# A nanobody against Streptomyces signal peptidase I

A protein surface that mixes charged side chains, exposed backbone and small nonpolar patches poses an awkward problem: a binder must cover the greasy parts while replacing the hydrogen bonds that the polar parts make with water. This site on Streptomyces signal peptidase I is such a surface, and much of it lies in loops. The binder is a nanobody (VHH) of 120 residues. All structures and binding outcomes here are computed, and none has been checked by experiment.

Target sequence: MAETPSRGRSAAGLRPAIAALLGGRLVAVTVRGASMEPAYRDGDRVLVLRRRKALTAGQVVVVERPDGVMRWASPPLPPGSGGTTFRTRQWMIKRVAAAPGDPVPADVLPTWARGTQLRVPPDSLVLLGDNADFSIDSRTVGYFPVARVLGPVLHHRPARQPGPPRA

Starting nanobody: EVQLVESGGGVVQPGGSLRLSCAASGFLVSKHLTYWYRQAAGIERELIARINIFGFIDYVDSVKGRFTISRDNSENTMYLQMNSLRAEDTGLYYCAKNKPAGPGRYSKIWGQGTLVTVSS

Modelled complex:
Amino acid sequence: MAETPSRGRSAAGLRPAIAALLGGRLVAVTVRGASMEPAYRDGDRVLVLRRRKALTAGQVVVVERPDGVMRWASPPLPPGSGGTTFRTRQWMIKRVAAAPGDPVPADVLPTWARGTQLRVPPDSLVLLGDNADFSIDSRTVGYFPVARVLGPVLHHRPARQPGPPRA
Amino acid sequence: EVQLVESGGGVVQPGGSLRLSCAASGFLVSKHLTYWYRQAAGIERELIARINIFGFIDYVDSVKGRFTISRDNSENTMYLQMNSLRAEDTGLYYCAKNKPAGPGRYSKIWGQGTLVTVSS
Repeated sequence: MAETPSRGRSAAGLRPAIAALLGGRLVAVTVRGASMEPAYRDGDRVLVLRRRKALTAGQVVVVERPDGVMRWASPPLPPGSGGTTFRTRQWMIKRVAAAPGDPVPADVLPTWARGTQLRVPPDSLVLLGDNADFSIDSRTVGYFPVARVLGPVLHHRPARQPGPPRA
Repeated sequence: EVQLVESGGGVVQPGGSLRLSCAASGFLVSKHLTYWYRQAAGIERELIARINIFGFIDYVDSVKGRFTISRDNSENTMYLQMNSLRAEDTGLYYCAKNKPAGPGRYSKIWGQGTLVTVSS
């Protein structure tokens, strides 16, 4: 009759993701704060692929939080840093509004950050939280360096049921 | 709900001063990025000043040194002090705040505007 072995190979796609996690390419992160509501809520879990290349508008990324004076306290994490070093940094979740080479969005960046450029510089991102009321992002700090990105979110697990209502 | 109400506009001679107010309800001005825009007849609204939650202020070049944005958190009000007014400052002045929006869409909530006329 026929040979149809292809189904098992599609299921094998999960094994590279598991192997990447074990090798430090996948990082589990807990969402804190409200900046990505309603899509992401405090306590949600996300799985992040450690990748800084080929980021595109619309992707959700985890990025290192600047300190309270709009600068970073430590140098960017080197490529290949182990999983335990991620715990020494503070992270945010944001959406890529514009990636390198995209048009610079009007009225998003502070005027001191925009300059005369028409397109986002090669090592820079415009990052925004979906919930503007609770987001410290490019509207405040200007461009984010690509080097501060941990990577795009691959998988989103909502937290267990919110406490209050029992209908 | 969220509302912004501008006031303080009027007619003033070149070189004069006005102070505009933006009274906020439904949110705290101290906790949000807020803006002043203006619109001359037949032209799109133009950003002129903004203040972020940390108190950092940003002006466009055409008003820098003449206009001062501030806020009074106890009155939940943002202000625009306009000095050395010129005829080109004539227009409808709006305050604004970012509106929460879904993924990839970002809009503002506006007041009704207050008219400033600079004429001799």

Residues are numbered sequentially along each chain, without an antibody numbering scheme. Mutations are always in the binder, and each variant is compared with its parent, the best design up to that point.

## CDR3, CDR1 and the surface from Arg95 to Asp133

A101L with G104L, both in CDR3, is predicted to bind far better than the start. Gly104 only grazes target Arg95 and Asp130, whereas Leu104 lies against Arg95, Ala97 and Leu128 on the target's strands. Position 101 goes from brushing Asp130 to having no lasting contact. The pose shifts: binder Leu33 trades its contact with target Arg139 for a backbone hydrogen bond to Asp133, and binder Ile53 reaches Asp133 and Phe134. Covering the strand patch with leucine is a plausible source of the gain, though neither mutation is tested alone. Both are carried forward.

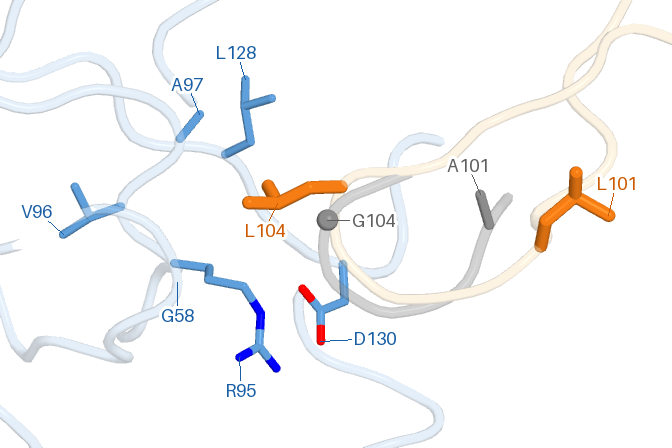
G104L and A101L near target Arg95, Ala97, Leu128 and Asp130, with old side chains in gray, new ones in orange and target residues in blue. Dashes in these pictures mark polar contacts in a single prediction; a bond that most other predictions lack is treated as absent in the text.

The modelled effect of H32K with Y106W is improved engagement relative to the parent. In CDR1, the hydrogen bond from His32 to target Asp133 becomes a salt bridge from Lys32. In CDR3, Tyr106 had touched target Ala132 and bonded to the backbone of Gly129 and Asp130, while Trp106 rests on Leu128. Charge pairing and a broader nonpolar ring could each help, and their shares cannot be separated. Both mutations join the parent.

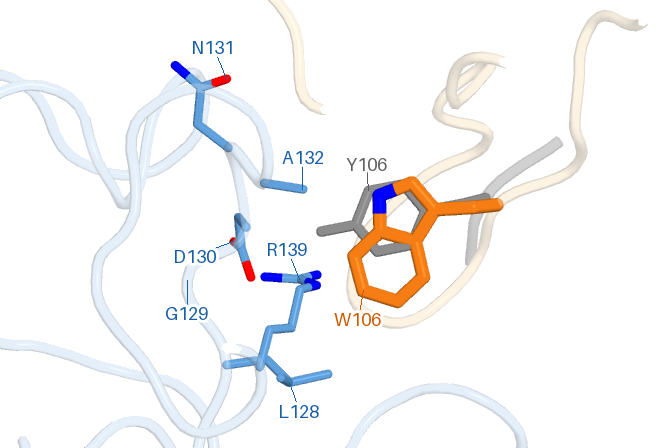
Y106W beside target Leu128, Gly129, Asp130 and Ala132.

For K31N in CDR1 with N98D in CDR3, the computed verdict is much worse binding. Lys31 only skims target Asp133 and Phe134, and Asn31 holds no stable contact. Asp98 keeps the faint contact of Asn98 with target Ala132 and also approaches Asp133 and Arg139. Binder Leu33 loses its bond to Asp133, and binder Ile53 and Phe54 leave Phe134. Removing a positive charge and adding a negative one near the target's aspartate may unsettle this loop. The parent is kept.

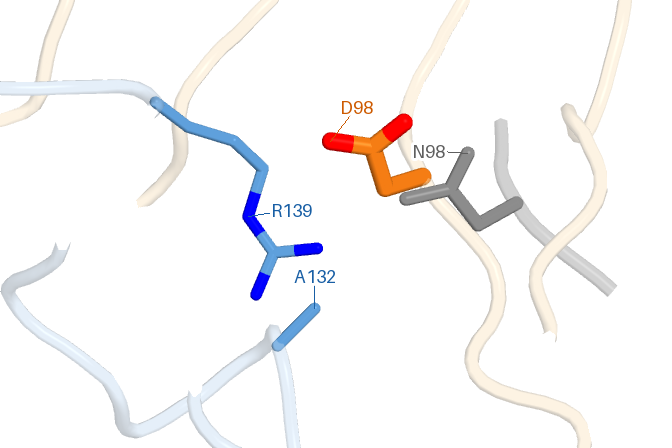
N98D with target Ala132 and Arg139.

Under T34L, in CDR1, predicted affinity moves upward. Neither threonine nor leucine makes a persistent contact with the target here, so the contacts do not explain the gain. Leucine might support the binding loops from within the nanobody, but that is conjecture. Leu34 is carried forward.

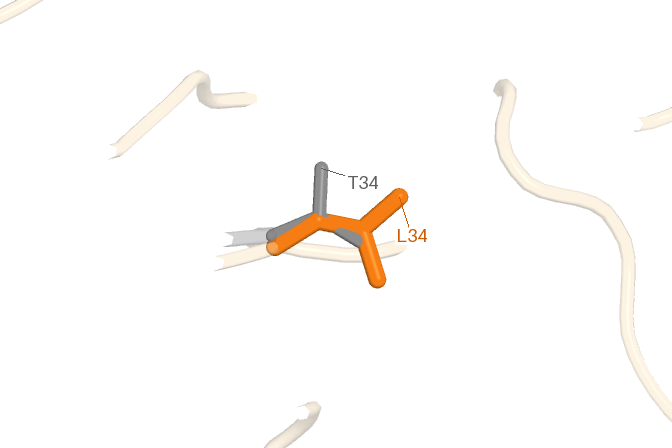
T34L, with no target residue close enough to be drawn.

## CDR2 and the target around Pro110 and Thr111

The CDR2 variant R50I with D58L is classed as strongly affinity-reducing in the prediction. In the parent, Arg50 hydrogen bonds to the target backbone at Val108, Leu109 and Arg139, despite the like charge of target Arg114 nearby. Asp58 sits against target Pro110 and Thr111, bonding to both the side chain and the backbone of the threonine. Aliphatic side chains can make none of these bonds. The nanobody adopts a different pose, with Ile50 on target Ile136 and Leu58 on Gly68, which suggests that the polar pair helps set its orientation. Neither mutation is kept.

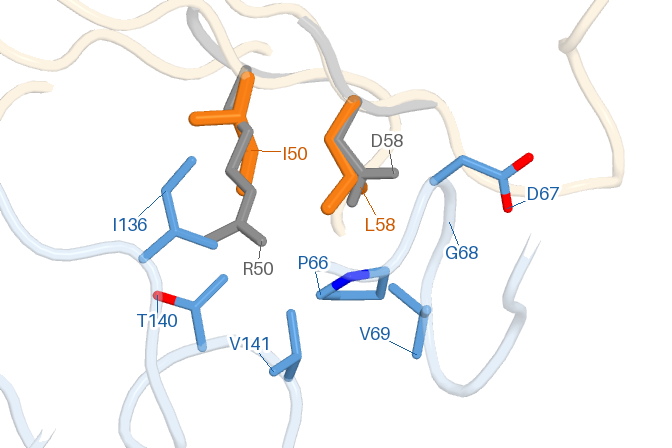
D58L and R50I near target Gly68, Ile136 and Thr140, with the parent laid onto the new pose.

When introduced together, R50E and F54Q are expected to impair binding severely. Glu50 touches target Thr140 but cannot donate hydrogen bonds to backbone carbonyls as arginine does. Phe54 had covered target Phe134 and Ile136, and Gln54 scarcely reaches Ile136. The pose shifts, and a new salt bridge from binder Lys97 to target Asp133 does not compensate. Any relief of repulsion from target Arg114 appears to be outweighed, and the parent stands.

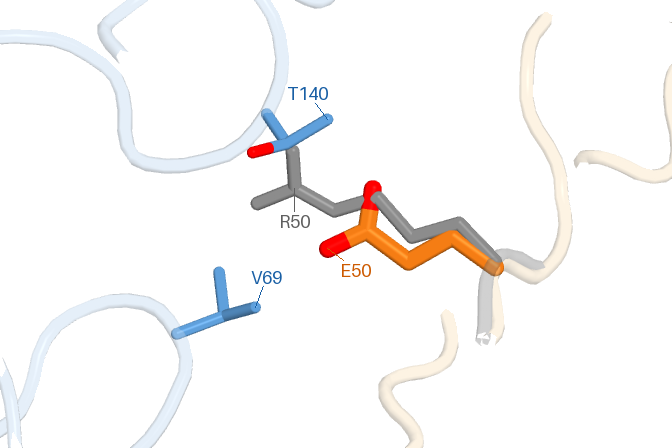
R50E near target Val69 and Thr140, with the parent laid onto the new pose.

D58N with the CDR3 mutation P103E gets a computed call of far worse. Although close to aspartate in shape, Asn58 no longer holds target Pro110 or Thr111. Pro103 had leaned on target Arg95, and Glu103 forms no lasting contact despite its complementary charge. In the shifted pose, binder Arg50 loses target Leu109 and binder Leu104 loses Ala97. A weaker hydrogen bond acceptor at 58, a looser CDR3, or both may be responsible. The variant is dropped.

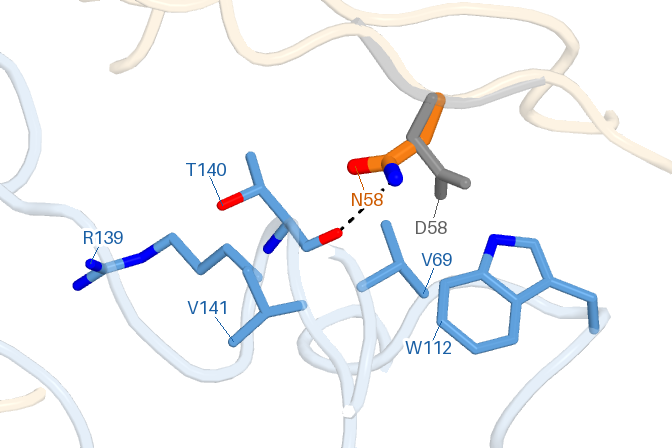
D58N near target Trp112, Arg139 and Thr140, with the parent superposed on the new pose.

## The target's Asp133 loop and its flanks

With L33R and W106R, modelled engagement is reduced relative to the parent. Arg33 keeps the backbone bond that Leu33 makes to target Asp133 and adds bonds to the backbone of Ala132 and Ser135, but it also presses against the positive Arg139. At 106, arginine touches target Val108 in place of the tryptophan's contact with Leu128. Charge repulsion and lost nonpolar cover may cost more than the added hydrogen bonds return. The parent is unchanged.

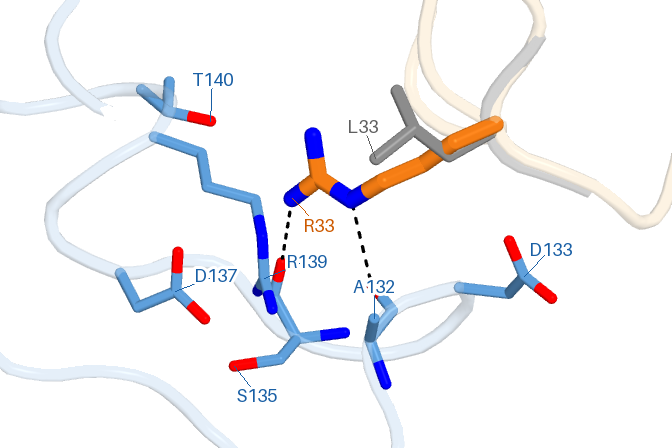
L33R among target Ala132, Asp133, Ser135 and Arg139.

The predicted verdict on F54N with F56H, both in CDR2, is sharply worsened binding. Phe54 lies on target Phe134 and Ile136, and Phe56 on Pro110 and Thr140. Asn54 only brushes Ile136 and Thr140, while His56 has no settled partner. Binder Lys32 and Leu33 also lose their bonds to target Asp133, although binder Lys97 gains a salt bridge there. The phenyl rings probably supply nonpolar contact that smaller, polar groups cannot, and both are retained.

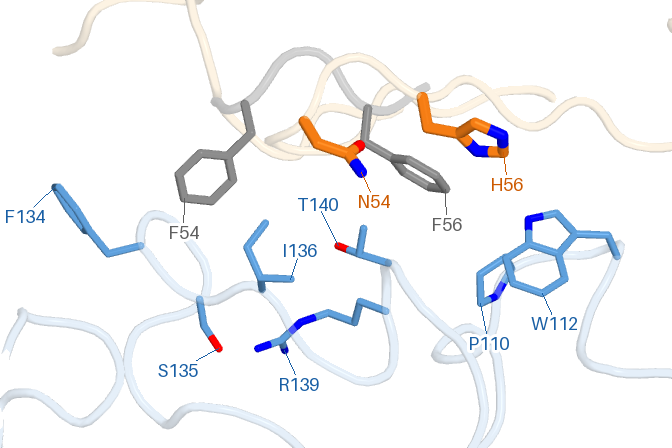
F54N and F56H with target Pro110, Phe134, Ile136 and Thr140.

Under K32Q with P103G, computed affinity falls steeply. The variant cannot be placed reliably on the target, so its contacts are unknown. Glutamine lacks the charge that pairs Lys32 with target Asp133, and glycine lacks the rigid ring that Pro103 sets against target Arg95. Either loss could matter, and neither mutation is adopted.

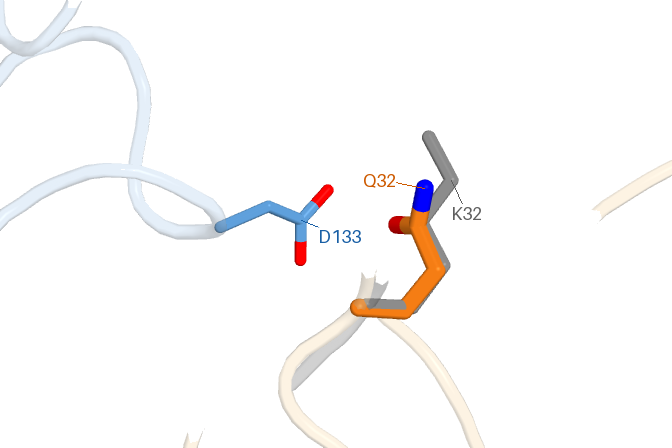
K32Q beside target Asp133, with the variant laid onto the parent's pose.

## The target's strand patch and neighbouring loops

L104F with W106Q is predicted to be strongly affinity-reducing. Phe104 keeps target Arg95 and reaches Gly58, but gives up the leucine's contacts with Ala97 and Leu128. Gln106 bonds to the backbone of target Asp130 instead of resting on Leu128 as tryptophan does. Neither position now covers Leu128, a likely reason for the decline. The parent is kept.

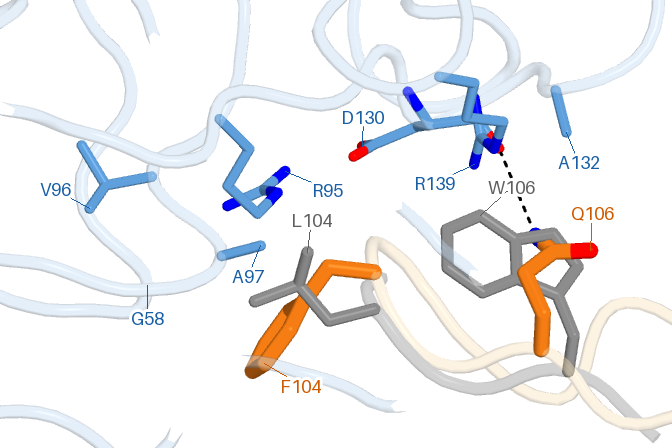
L104F and W106Q with target Gly58, Arg95, Ala97 and Asp130.

Introducing R50N with L104F greatly impairs modelled binding. No trustworthy pose emerges, so only the parent's contacts offer a guide. Asparagine is probably too short to span the target backbone groups that Arg50 reaches, and phenylalanine may fit poorly where Leu104 meets target Ala97 and Leu128. The pair is set aside.

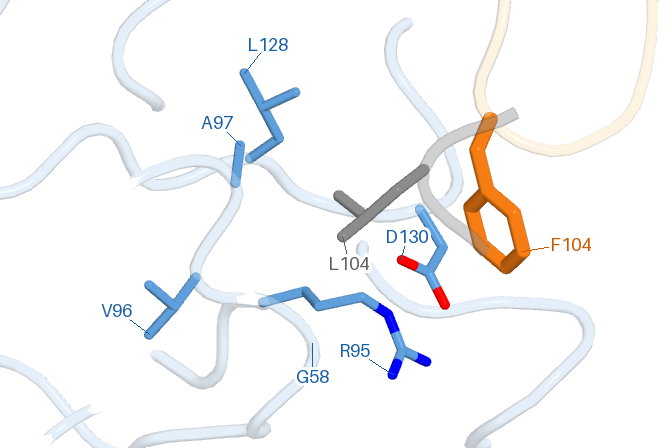
L104F near target Arg95, Ala97, Leu128 and Asp130.

For D58Y with L104I, the prediction is worse binding. Tyr58 still touches target Pro110 and hydrogen bonds to Thr111, but the aspartate's bond to the Thr111 backbone is gone, as is the bond from the backbone of binder Tyr59. Ile104 retains only Arg95 on the target's strands, perhaps because a side chain that branches nearer the backbone cannot reach as leucine does. New bonds from binder Tyr37 and Arg50 to target Asp107 do not make up the difference, and the parent stays.

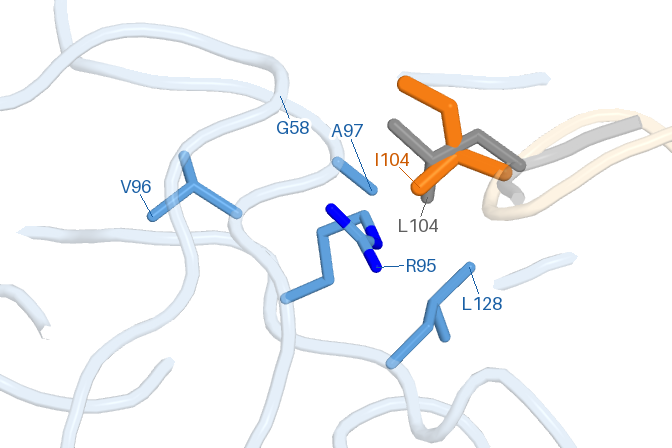
L104I against target Arg95, Val96, Ala97 and Leu128.

D58S with L104F leaves computed engagement far below that of the parent. The placement of this variant is too uncertain for contacts to be read. Serine lacks the charge and reach that Asp58 brings to target Thr111, and the leucine on the strand patch is again replaced. Every variant with Phe104 fares much worse, but each has a second mutation, so phenylalanine cannot be blamed alone. Neither change is kept.

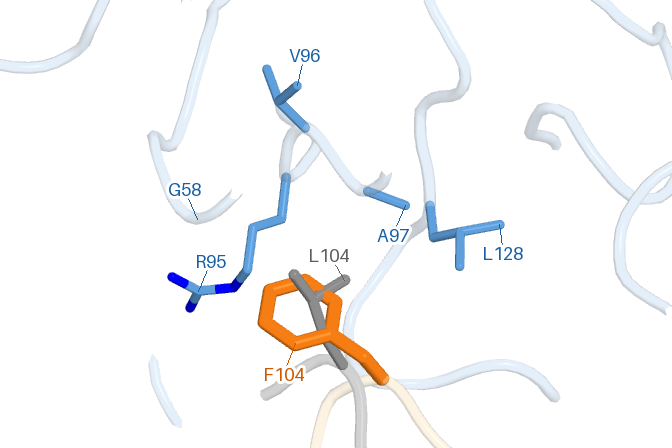
L104F with target Gly58, Arg95, Ala97 and Leu128.

With L33I in CDR1, predicted binding holds about steady. Ile33 preserves the backbone hydrogen bond to target Asp133 and adds contact with Ala132 and Asp133, to no clear benefit. A bond made through the main chain can plausibly survive an exchange of similar side chains. The parent keeps Leu33.

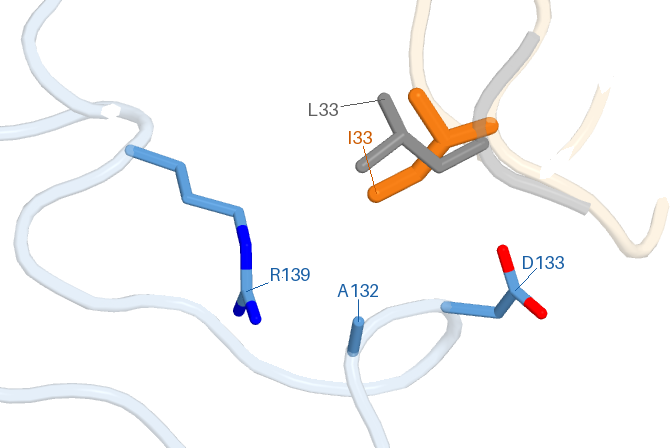
L33I beside target Ala132, Asp133 and Arg139.

Under W106N, expected affinity drops a long way. Asn106 leaves target Leu128 and only grazes Val108, and binder Leu104 loses Leu128 as well. A new bond from binder Tyr37 to target Asp107 does not rescue the variant. This single mutation isolates position 106, and suggests that the large ring both covers Leu128 and helps seat Leu104. Trp106 stays.

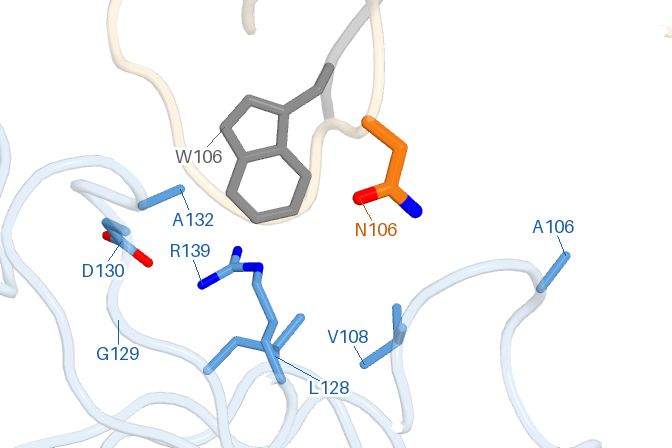
W106N with target Val108, Leu128, Asp130 and Ala132.

## The whole interface

The best design of the series carries H32K, T34L, A101L, G104L and Y106W. It is predicted to bind far better than the start, and its interface is modelled with confidence.

Final nanobody: EVQLVESGGGVVQPGGSLRLSCAASGFLVSKKLLYWYRQAAGIERELIARINIFGFIDYVDSVKGRFTISRDNSENTMYLQMNSLRAEDTGLYYCAKNKPLGPLRWSKIWGQGTLVTVSS

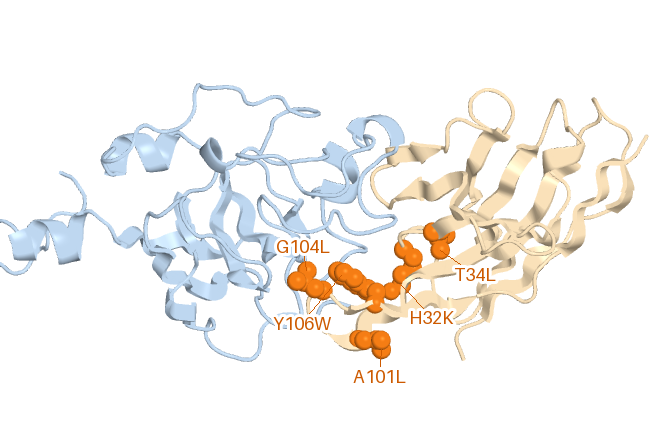
The whole final complex, with the target in pale blue, the binder in pale orange and side chains that differ from the start as orange spheres.

The predictions favor nonpolar cover in two areas. In CDR3, Pro103, Leu104 and Trp106 lie over target Arg95, Ala97 and Leu128, and shape appears to matter at 104 as well as hydrophobicity. In CDR2, Ile53, Phe54 and Phe56 cover target Phe134, Ile136, Pro110 and Thr140. Leucine is also favored at binder position 34, without direct contact.

Around these patches, the predictions favor specific polar partners: a long hydrogen bond donor, Arg50, for the target backbone at Val108, Leu109 and Arg139; a carboxylate, Asp58, for target Thr111; and a positive Lys32 for target Asp133. The backbone of binder residue 33 also holds Asp133, with either leucine or isoleucine as its side chain.

The clearest change to avoid is a small polar residue at binder position 106. On the evidence of paired mutations, the predictions also disfavor replacing Arg50, Asp58 or Pro103, putting polar groups at 54 and 56, using phenylalanine or isoleucine at 104, and bringing like charges close to target Asp133 or Arg139.